The target is a bacterial DUF86 domain-containing protein.

Target sequence: MVDKEKIRSKIQFIQANILKLQQLKERPQEEFLRDFRNVEAAKHLLQVSIEAMLDIANHIIARNRWTTPATSADSFKILAEKGFFSPEELETFLKMIRFRNRIVPIYQAIDDKEIYHILQRSLDDFRVFMKRIILQLF

Starting binder sequence: SAEDERRRERLIDLLLDRLEKAVGRRMPPDRREAAREWIERLPLEAVRRILRQARALARESGGRPLDEEALDELQMMAADAKREEDRRQQ

All structures and effects described here come from computation, and none is an experimental measurement.

The first trial changes Trp38 to Phe, Leu57 to Ala, Leu71 to Phe and Ala79 to Val in the template, the best binder so far and at present the starting design. Engagement with the target likely fades sharply. Phe38 keeps target Val104 and Ile106 but loses Pro105, while Phe71 and Val79 keep their predecessors' partners and position 57 stays off the interface. Binder Met76 slips off target Ile97 and Asn101, and binder Arg83 nears the like-charged target Arg100. No single substitution can be blamed.

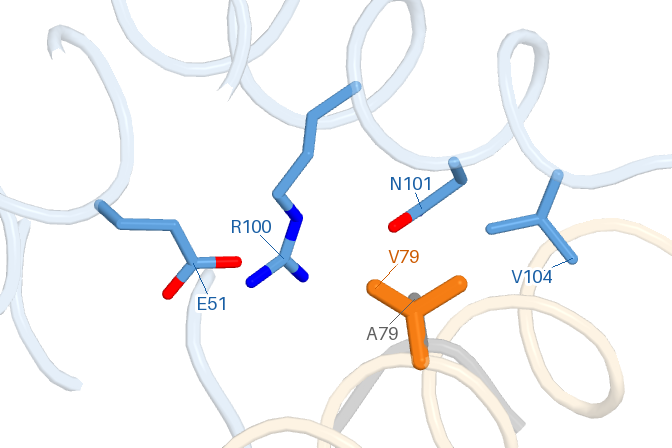
Ala79 to Val beside target Glu51, Arg100, Asn101 and Val104, with the old side chain gray, the new one orange and target residues blue. Each close-up shows one of several predicted models, with close polar atoms joined by dashes; a bond that most other predictions lack is treated as absent in the text.

The second trial combines Arg31 to Gln, Ala58 to Ser, Gln75 to Tyr and Met76 to Glu. Predicted affinity goes down steeply. Tyr75 and Glu76 add hydrogen bonds to the backbone of target Ile106 and Ala73, respectively, but Met76's packing against target Thr71 and Ile97 is gone. Binder Leu71 also leaves target Tyr107, and positions 31 and 58 contribute little before or after. The new polar contacts apparently cannot offset the lost packing.

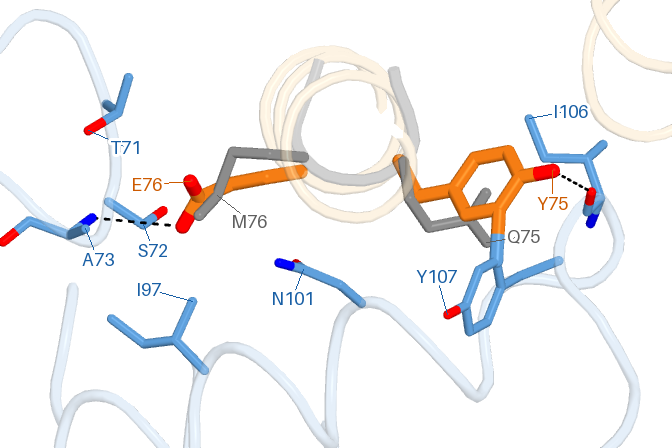
Met76 to Glu and Gln75 to Tyr among target Thr71, Ala73, Ile97, Asn101, Ile106 and Tyr107.

The third trial makes Leu19 to Gln, Arg31 to Asn, Ala79 to Lys and Asp80 to Phe. Interaction with the target is expected to be strongly disfavoured, and no reliable complex emerges. In the template, Leu19 rests on target Ile106, while Ala79 and Asp80 both meet target Arg100. Adding a positive charge there while removing a negative one plausibly repels that arginine.

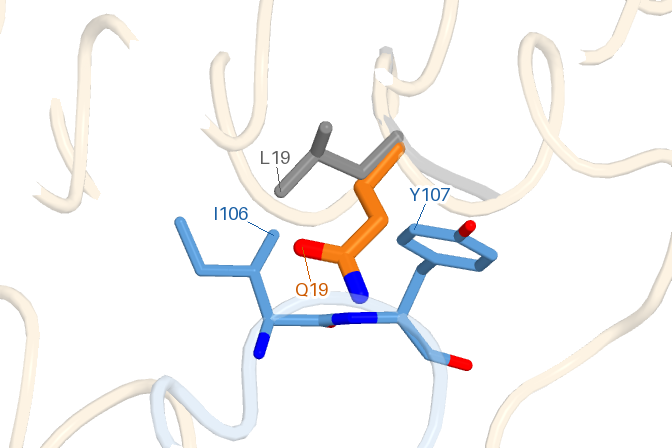
Leu19 to Gln near target Ile106 and Tyr107, overlaid on the template's pose.

The fourth trial changes only Ala79 to Asn. Engagement likely fades drastically, leaving the binder without a well-defined placement. Ala79, on the fourth helix, fits against target Arg100 and Asn101. Its methyl group probably fills a space too tight for an amide, which would also fit the results with Val and Lys.

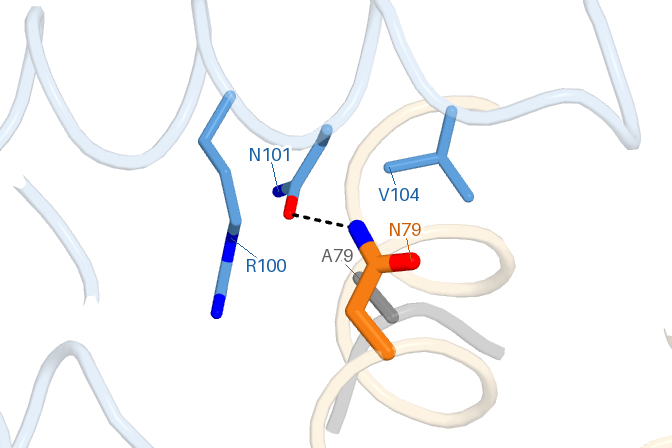
Ala79 to Asn beside target Arg100, Asn101 and Val104.

The fifth trial brings together Asp72 to Gly, Gln75 to Arg, Ala79 to Leu and Arg83 to Lys. Predicted affinity drops a long way, and the binding geometry is uncertain. Asp72 only grazes the target in the template, but Gln75 lies against target Asn101 and Tyr107, and Arg83 forms salt bridges with target Glu51 and Asp55. Crowding at position 79 is again a possible cause.

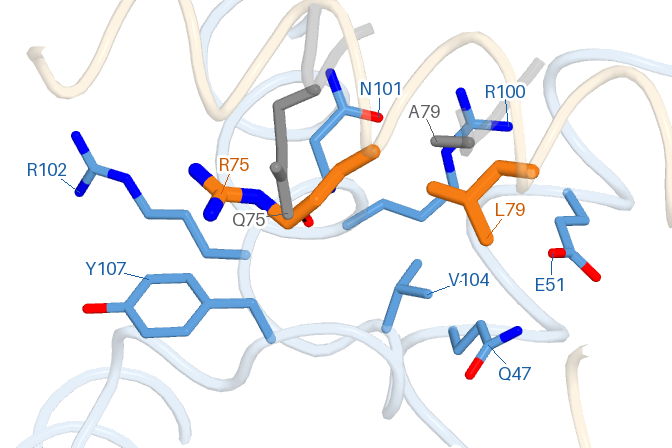
Gln75 to Arg and Ala79 to Leu near target Arg100, Asn101, Arg102 and Tyr107.

The sixth trial is Ala35 to Glu, in the second helix. Interaction is predicted to be disfavoured. Ala35 just brushes target Pro105 and Ile106, whereas Glu35 packs against Ile106 and hydrogen-bonds to the target Tyr107 backbone. Binder Gln75, however, loses its contact with that tyrosine. Holding a charged group against a hydrophobic patch may cost more than the hydrogen bond returns.

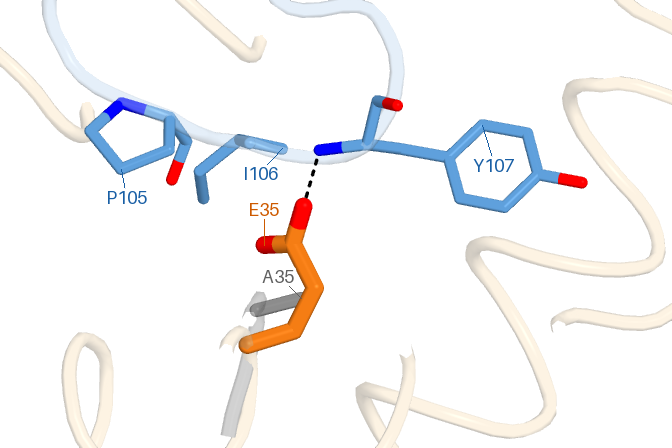
Ala35 to Glu beside target Pro105, Ile106 and Tyr107.

The seventh trial makes Arg31 to Gln, Ala35 to Trp, Leu71 to Ile and Arg83 to Glu. Engagement likely weakens greatly, and the model cannot dock the variant convincingly. Glu83 would put a negative charge where Arg83 pairs with target Glu51 and Asp55. The bulk of Trp35 beside target Ile106, or altered packing of position 71 on target Tyr107, could also contribute.

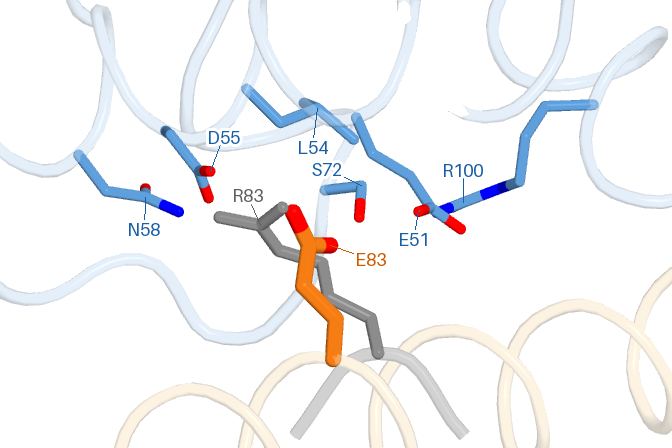
Arg83 to Glu near target Glu51, Leu54, Asp55 and Asn58.

The eighth trial combines Arg31 to His, Gln75 to Gly, Met76 to Ile and Asp80 to Gln. Predicted affinity falls heavily, with no trustworthy arrangement of the chains. The template's Asp80 hydrogen-bonds to target Ser72, backbone included, and forms a salt bridge with target Arg100. Neutral Gln cannot reproduce that charge pair, though the other substitutions are not tested separately.

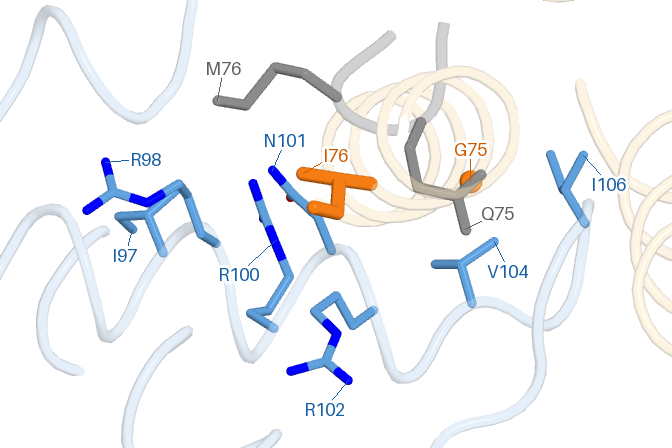
Met76 to Ile and Gln75 to Gly near target Ile97, Arg100, Asn101 and Ile106, superposed on the template's pose.

The ninth trial makes Leu19 to Pro, Ala78 to Ser, Asp80 to Gly and Arg83 to Met. Interaction is expected to be heavily disfavoured, and the modelled complex is unreliable. Leu19 and Ala78 both touch target Ile106 in the template. The variant alters that nonpolar contact, removes the charges at 80 and 83, and puts Pro and Gly into helices, which they tend to destabilise.

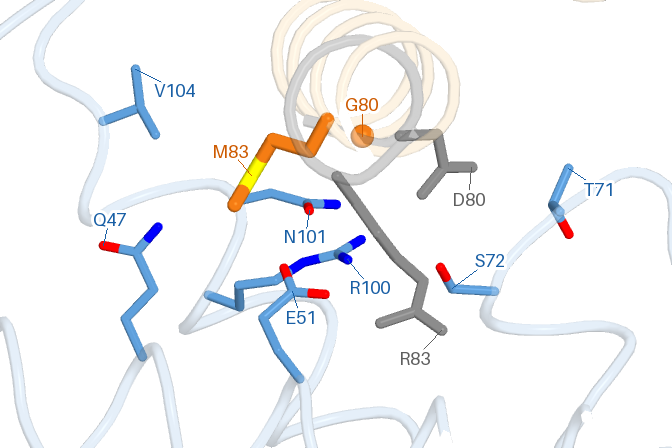
Arg83 to Met and Asp80 to Gly near target Glu51, Ser72 and Arg100.

The tenth trial combines Leu19 to Trp, Asp80 to Ser, Arg83 to Tyr and Arg87 to Trp. Engagement likely fades severely, and no dependable binding mode appears. Asp80, Arg83 and Arg87 supply the template's salt bridges, with Arg87 pairing with target Asp55. Losing them together may be too much, and Trp19 could crowd target Ile106.

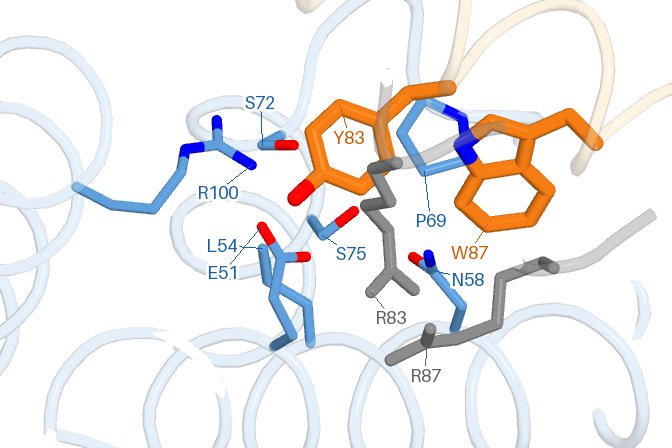
Arg83 to Tyr and Arg87 to Trp near target Glu51, Leu54 and Asn58, laid onto the template's pose.

The eleventh trial is Val23 to Glu, in the first helix. Predicted affinity goes up. Glu23 keeps valine's packing on target Tyr107 and adds a hydrogen bond to the backbone of target Gln108. Binder Arg25 and Arg31 now also engage Gln108, and binder Ile39 reaches target Ile106, suggesting a closer fit around this target loop. The variant becomes the template.

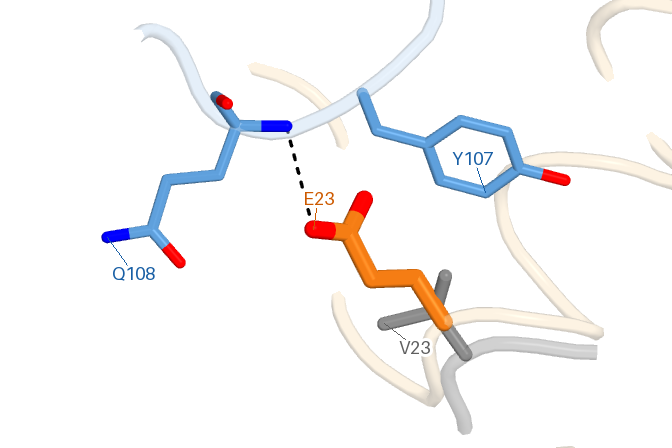
Val23 to Glu beside target Tyr107 and Gln108.

The twelfth trial makes Arg31 to Thr, Gln75 to Val, Ala78 to Met and Asp80 to Tyr. Interaction is predicted to be much less favourable, and the binder's position is unresolved. Shorter side chains may not reach target Tyr107 as Arg31 and Gln75 do, and Met78 adds bulk near target Ile106. Tyr80 also forfeits the charge pair with target Arg100.

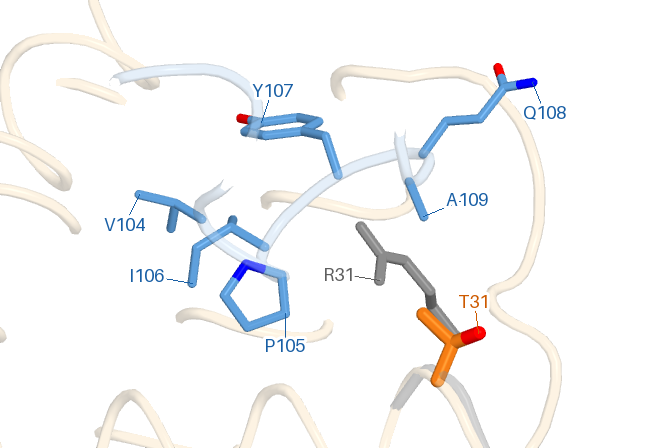
Arg31 to Thr near target Tyr107 and Gln108, overlaid on the template's pose.

The thirteenth trial is Leu74 to Val. Engagement likely remains steady. Leu74 only skims target Tyr107 and Val74 has no consistent target contact, so this position seems to matter little to the interface. The template keeps Leu74.

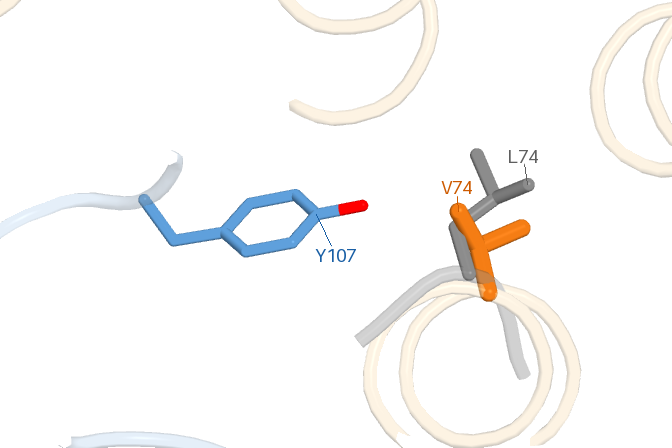
Leu74 to Val near target Tyr107.

The fourteenth trial changes only Asp80 to Trp. Predicted affinity plunges, and no credible complex forms. A bulky, neutral indole cannot replace the carboxylate linking target Ser72 and Arg100. This isolated substitution supports the inference that losing Asp80 also hurts the earlier combinations.

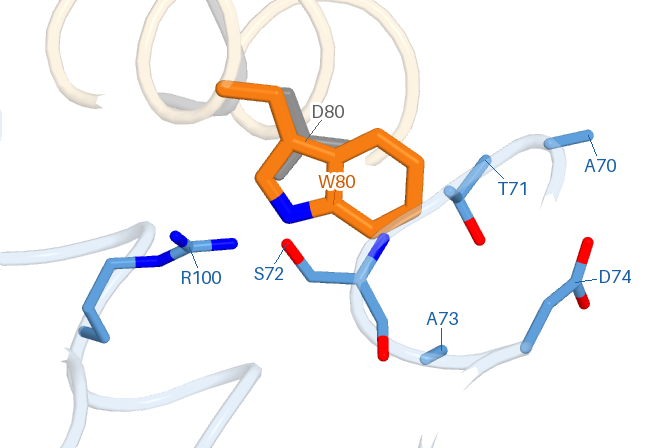
Asp80 to Trp near target Thr71, Ser72 and Arg100, superposed on the template's pose.

The fifteenth trial is Glu23 to Lys. Interaction is expected to be essentially unaffected. Lys23 loses the backbone hydrogen bond and only brushes target Tyr107 and Gln108, while binder Glu68 gains a hydrogen bond to that tyrosine. Neither the negative charge nor Glu23's own hydrogen bond therefore seems essential, and a long polar side chain may suffice. The template keeps Glu23.

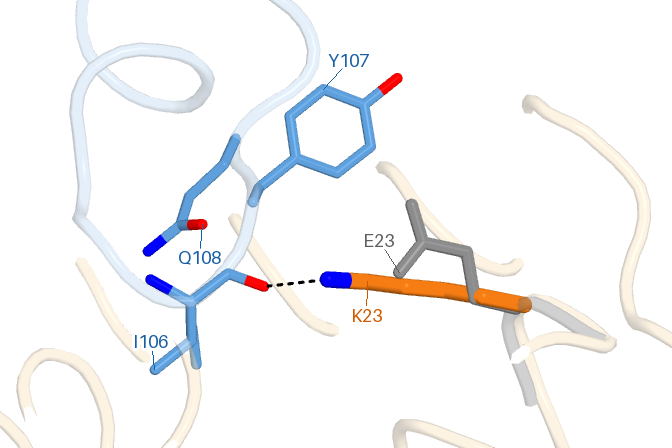
Glu23 to Lys beside target Ile106, Tyr107 and Gln108.

The sixteenth trial is Arg83 to Tyr alone. Engagement likely holds about level. Tyr83 gives up the salt bridges to target Glu51 and Asp55, but packs along target Glu51, Leu54 and Asp55 and hydrogen-bonds to Asp55 and target Asn58. Binder Arg31 loses its contact with target Gln108. A ring with a hydroxyl apparently substitutes for the positive charge, though the template retains Arg83 for now.

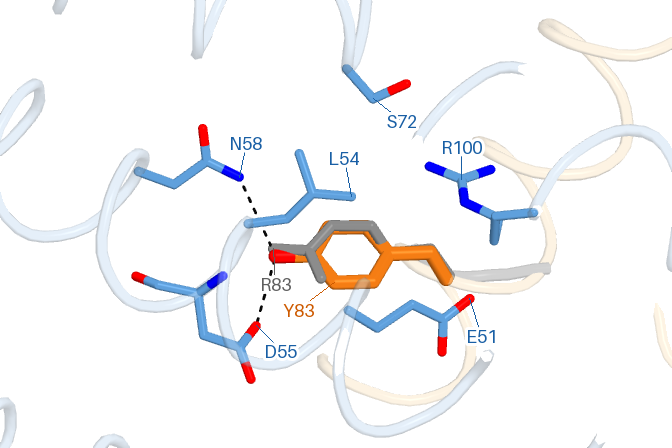
Arg83 to Tyr beside target Glu51, Leu54, Asp55 and Asn58.

The seventeenth trial combines Trp38 to Phe, Gln75 to Gly, Met76 to Gly and Arg83 to Tyr. Predicted affinity rises. Phe38 covers target Val104, Pro105 and Ile106 as Trp did, and Tyr83 repeats its contacts from the previous trial. The glycines give up side-chain packing, yet the backbone of binder Leu71 now hydrogen-bonds to target Tyr107, and binder Asp72 to target Asn101. Removing bulk may let the fourth helix settle closer, although binder Arg87 ends up near the like-charged target Lys10. The gain belongs to the set, and all four substitutions enter the template.

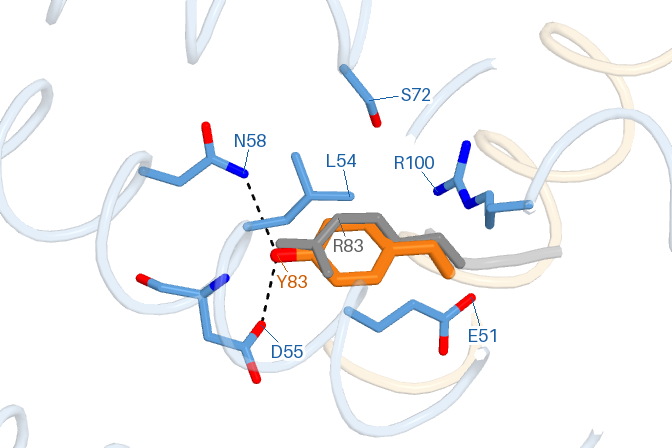
Arg83 to Tyr with target Glu51, Leu54, Asp55, Asn58, Ser72 and Arg100.

The eighteenth trial is Gly76 to Phe. Interaction is predicted to be strongly disfavoured. Gly76 lies lightly against target Arg100 and Asn101, whereas Phe76 packs on Asn101. Binder Asp72 loses its hydrogen bond to that asparagine and, with binder Glu68, pairs instead with target Arg102, while binder Arg25 leaves target Gln108. The rigid ring probably shifts the helix in a way that the new salt bridges cannot repay.

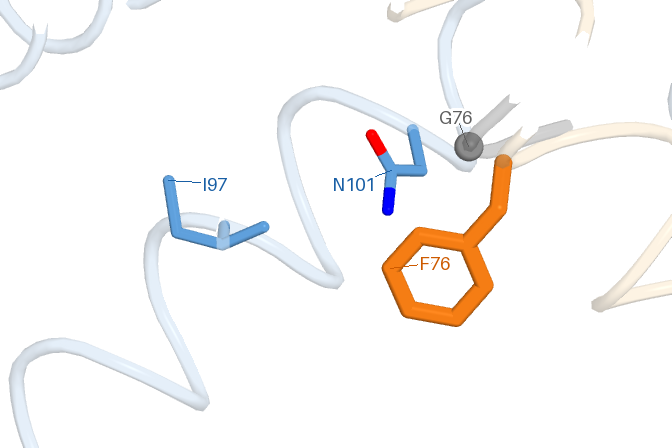
Gly76 to Phe near target Ile97 and Asn101.

The nineteenth trial makes Glu23 to Gln, Ala35 to Leu, Gly75 to Leu and Asp80 to Asn. Engagement likely fades by a wide margin. Gln23 loses the hydrogen bond to target Gln108, and Asn80 still hydrogen-bonds to target Ser72 and Arg100 but has no salt bridge. Both leucines touch target Ile106, yet the hydrogen bonds from binder Leu71 and Asp72 disappear. Added bulk and lost charge may both contribute.

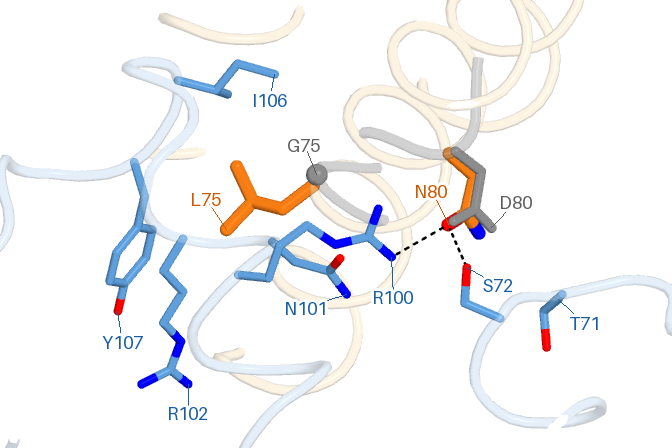
Asp80 to Asn and Gly75 to Leu near target Ser72, Arg100, Ile106 and Tyr107.

The best design overall comes from the seventeenth trial and carries Val23 to Glu, Trp38 to Phe, Gln75 to Gly, Met76 to Gly and Arg83 to Tyr. It is predicted to bind far better than the starting design, with a confidently modelled interface.

Final sequence: SAEDERRRERLIDLLLDRLEKAEGRRMPPDRREAAREFIERLPLEAVRRILRQARALARESGGRPLDEEALDELGGMAADAKYEEDRRQQ

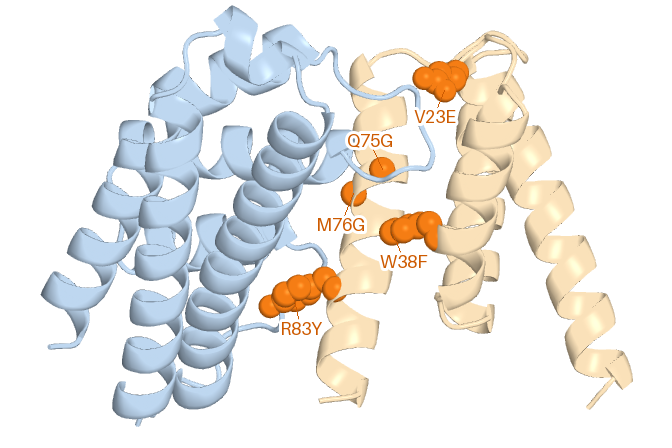
The final complex, with the target pale blue, the binder pale orange and side chains that differ from the start as orange spheres.

The predictions favour a binder that cups the target loop from Val104 to Tyr107 with nonpolar side chains, here Leu19, Ala35, Phe38, Ile39 and Leu71, and offers a long polar residue at position 23 toward target Gln108. On the binder's fourth helix, they favour Asp80 against target Ser72 and Arg100, a small Ala79, and Asp72 within reach of target Asn101. Glycines at 75 and 76 suit the best design, though their benefit is seen only in combination. Binder position 83 accepts Arg or Tyr against target Glu51, Leu54 and Asp55, with binder Arg87 also pairing with Asp55.

The predictions argue against replacing binder Asp80, enlarging Ala79, or placing Phe at 76 or Glu at 35. Extra hydrogen bonds or salt bridges do not appear to help when they come at the expense of the existing fit.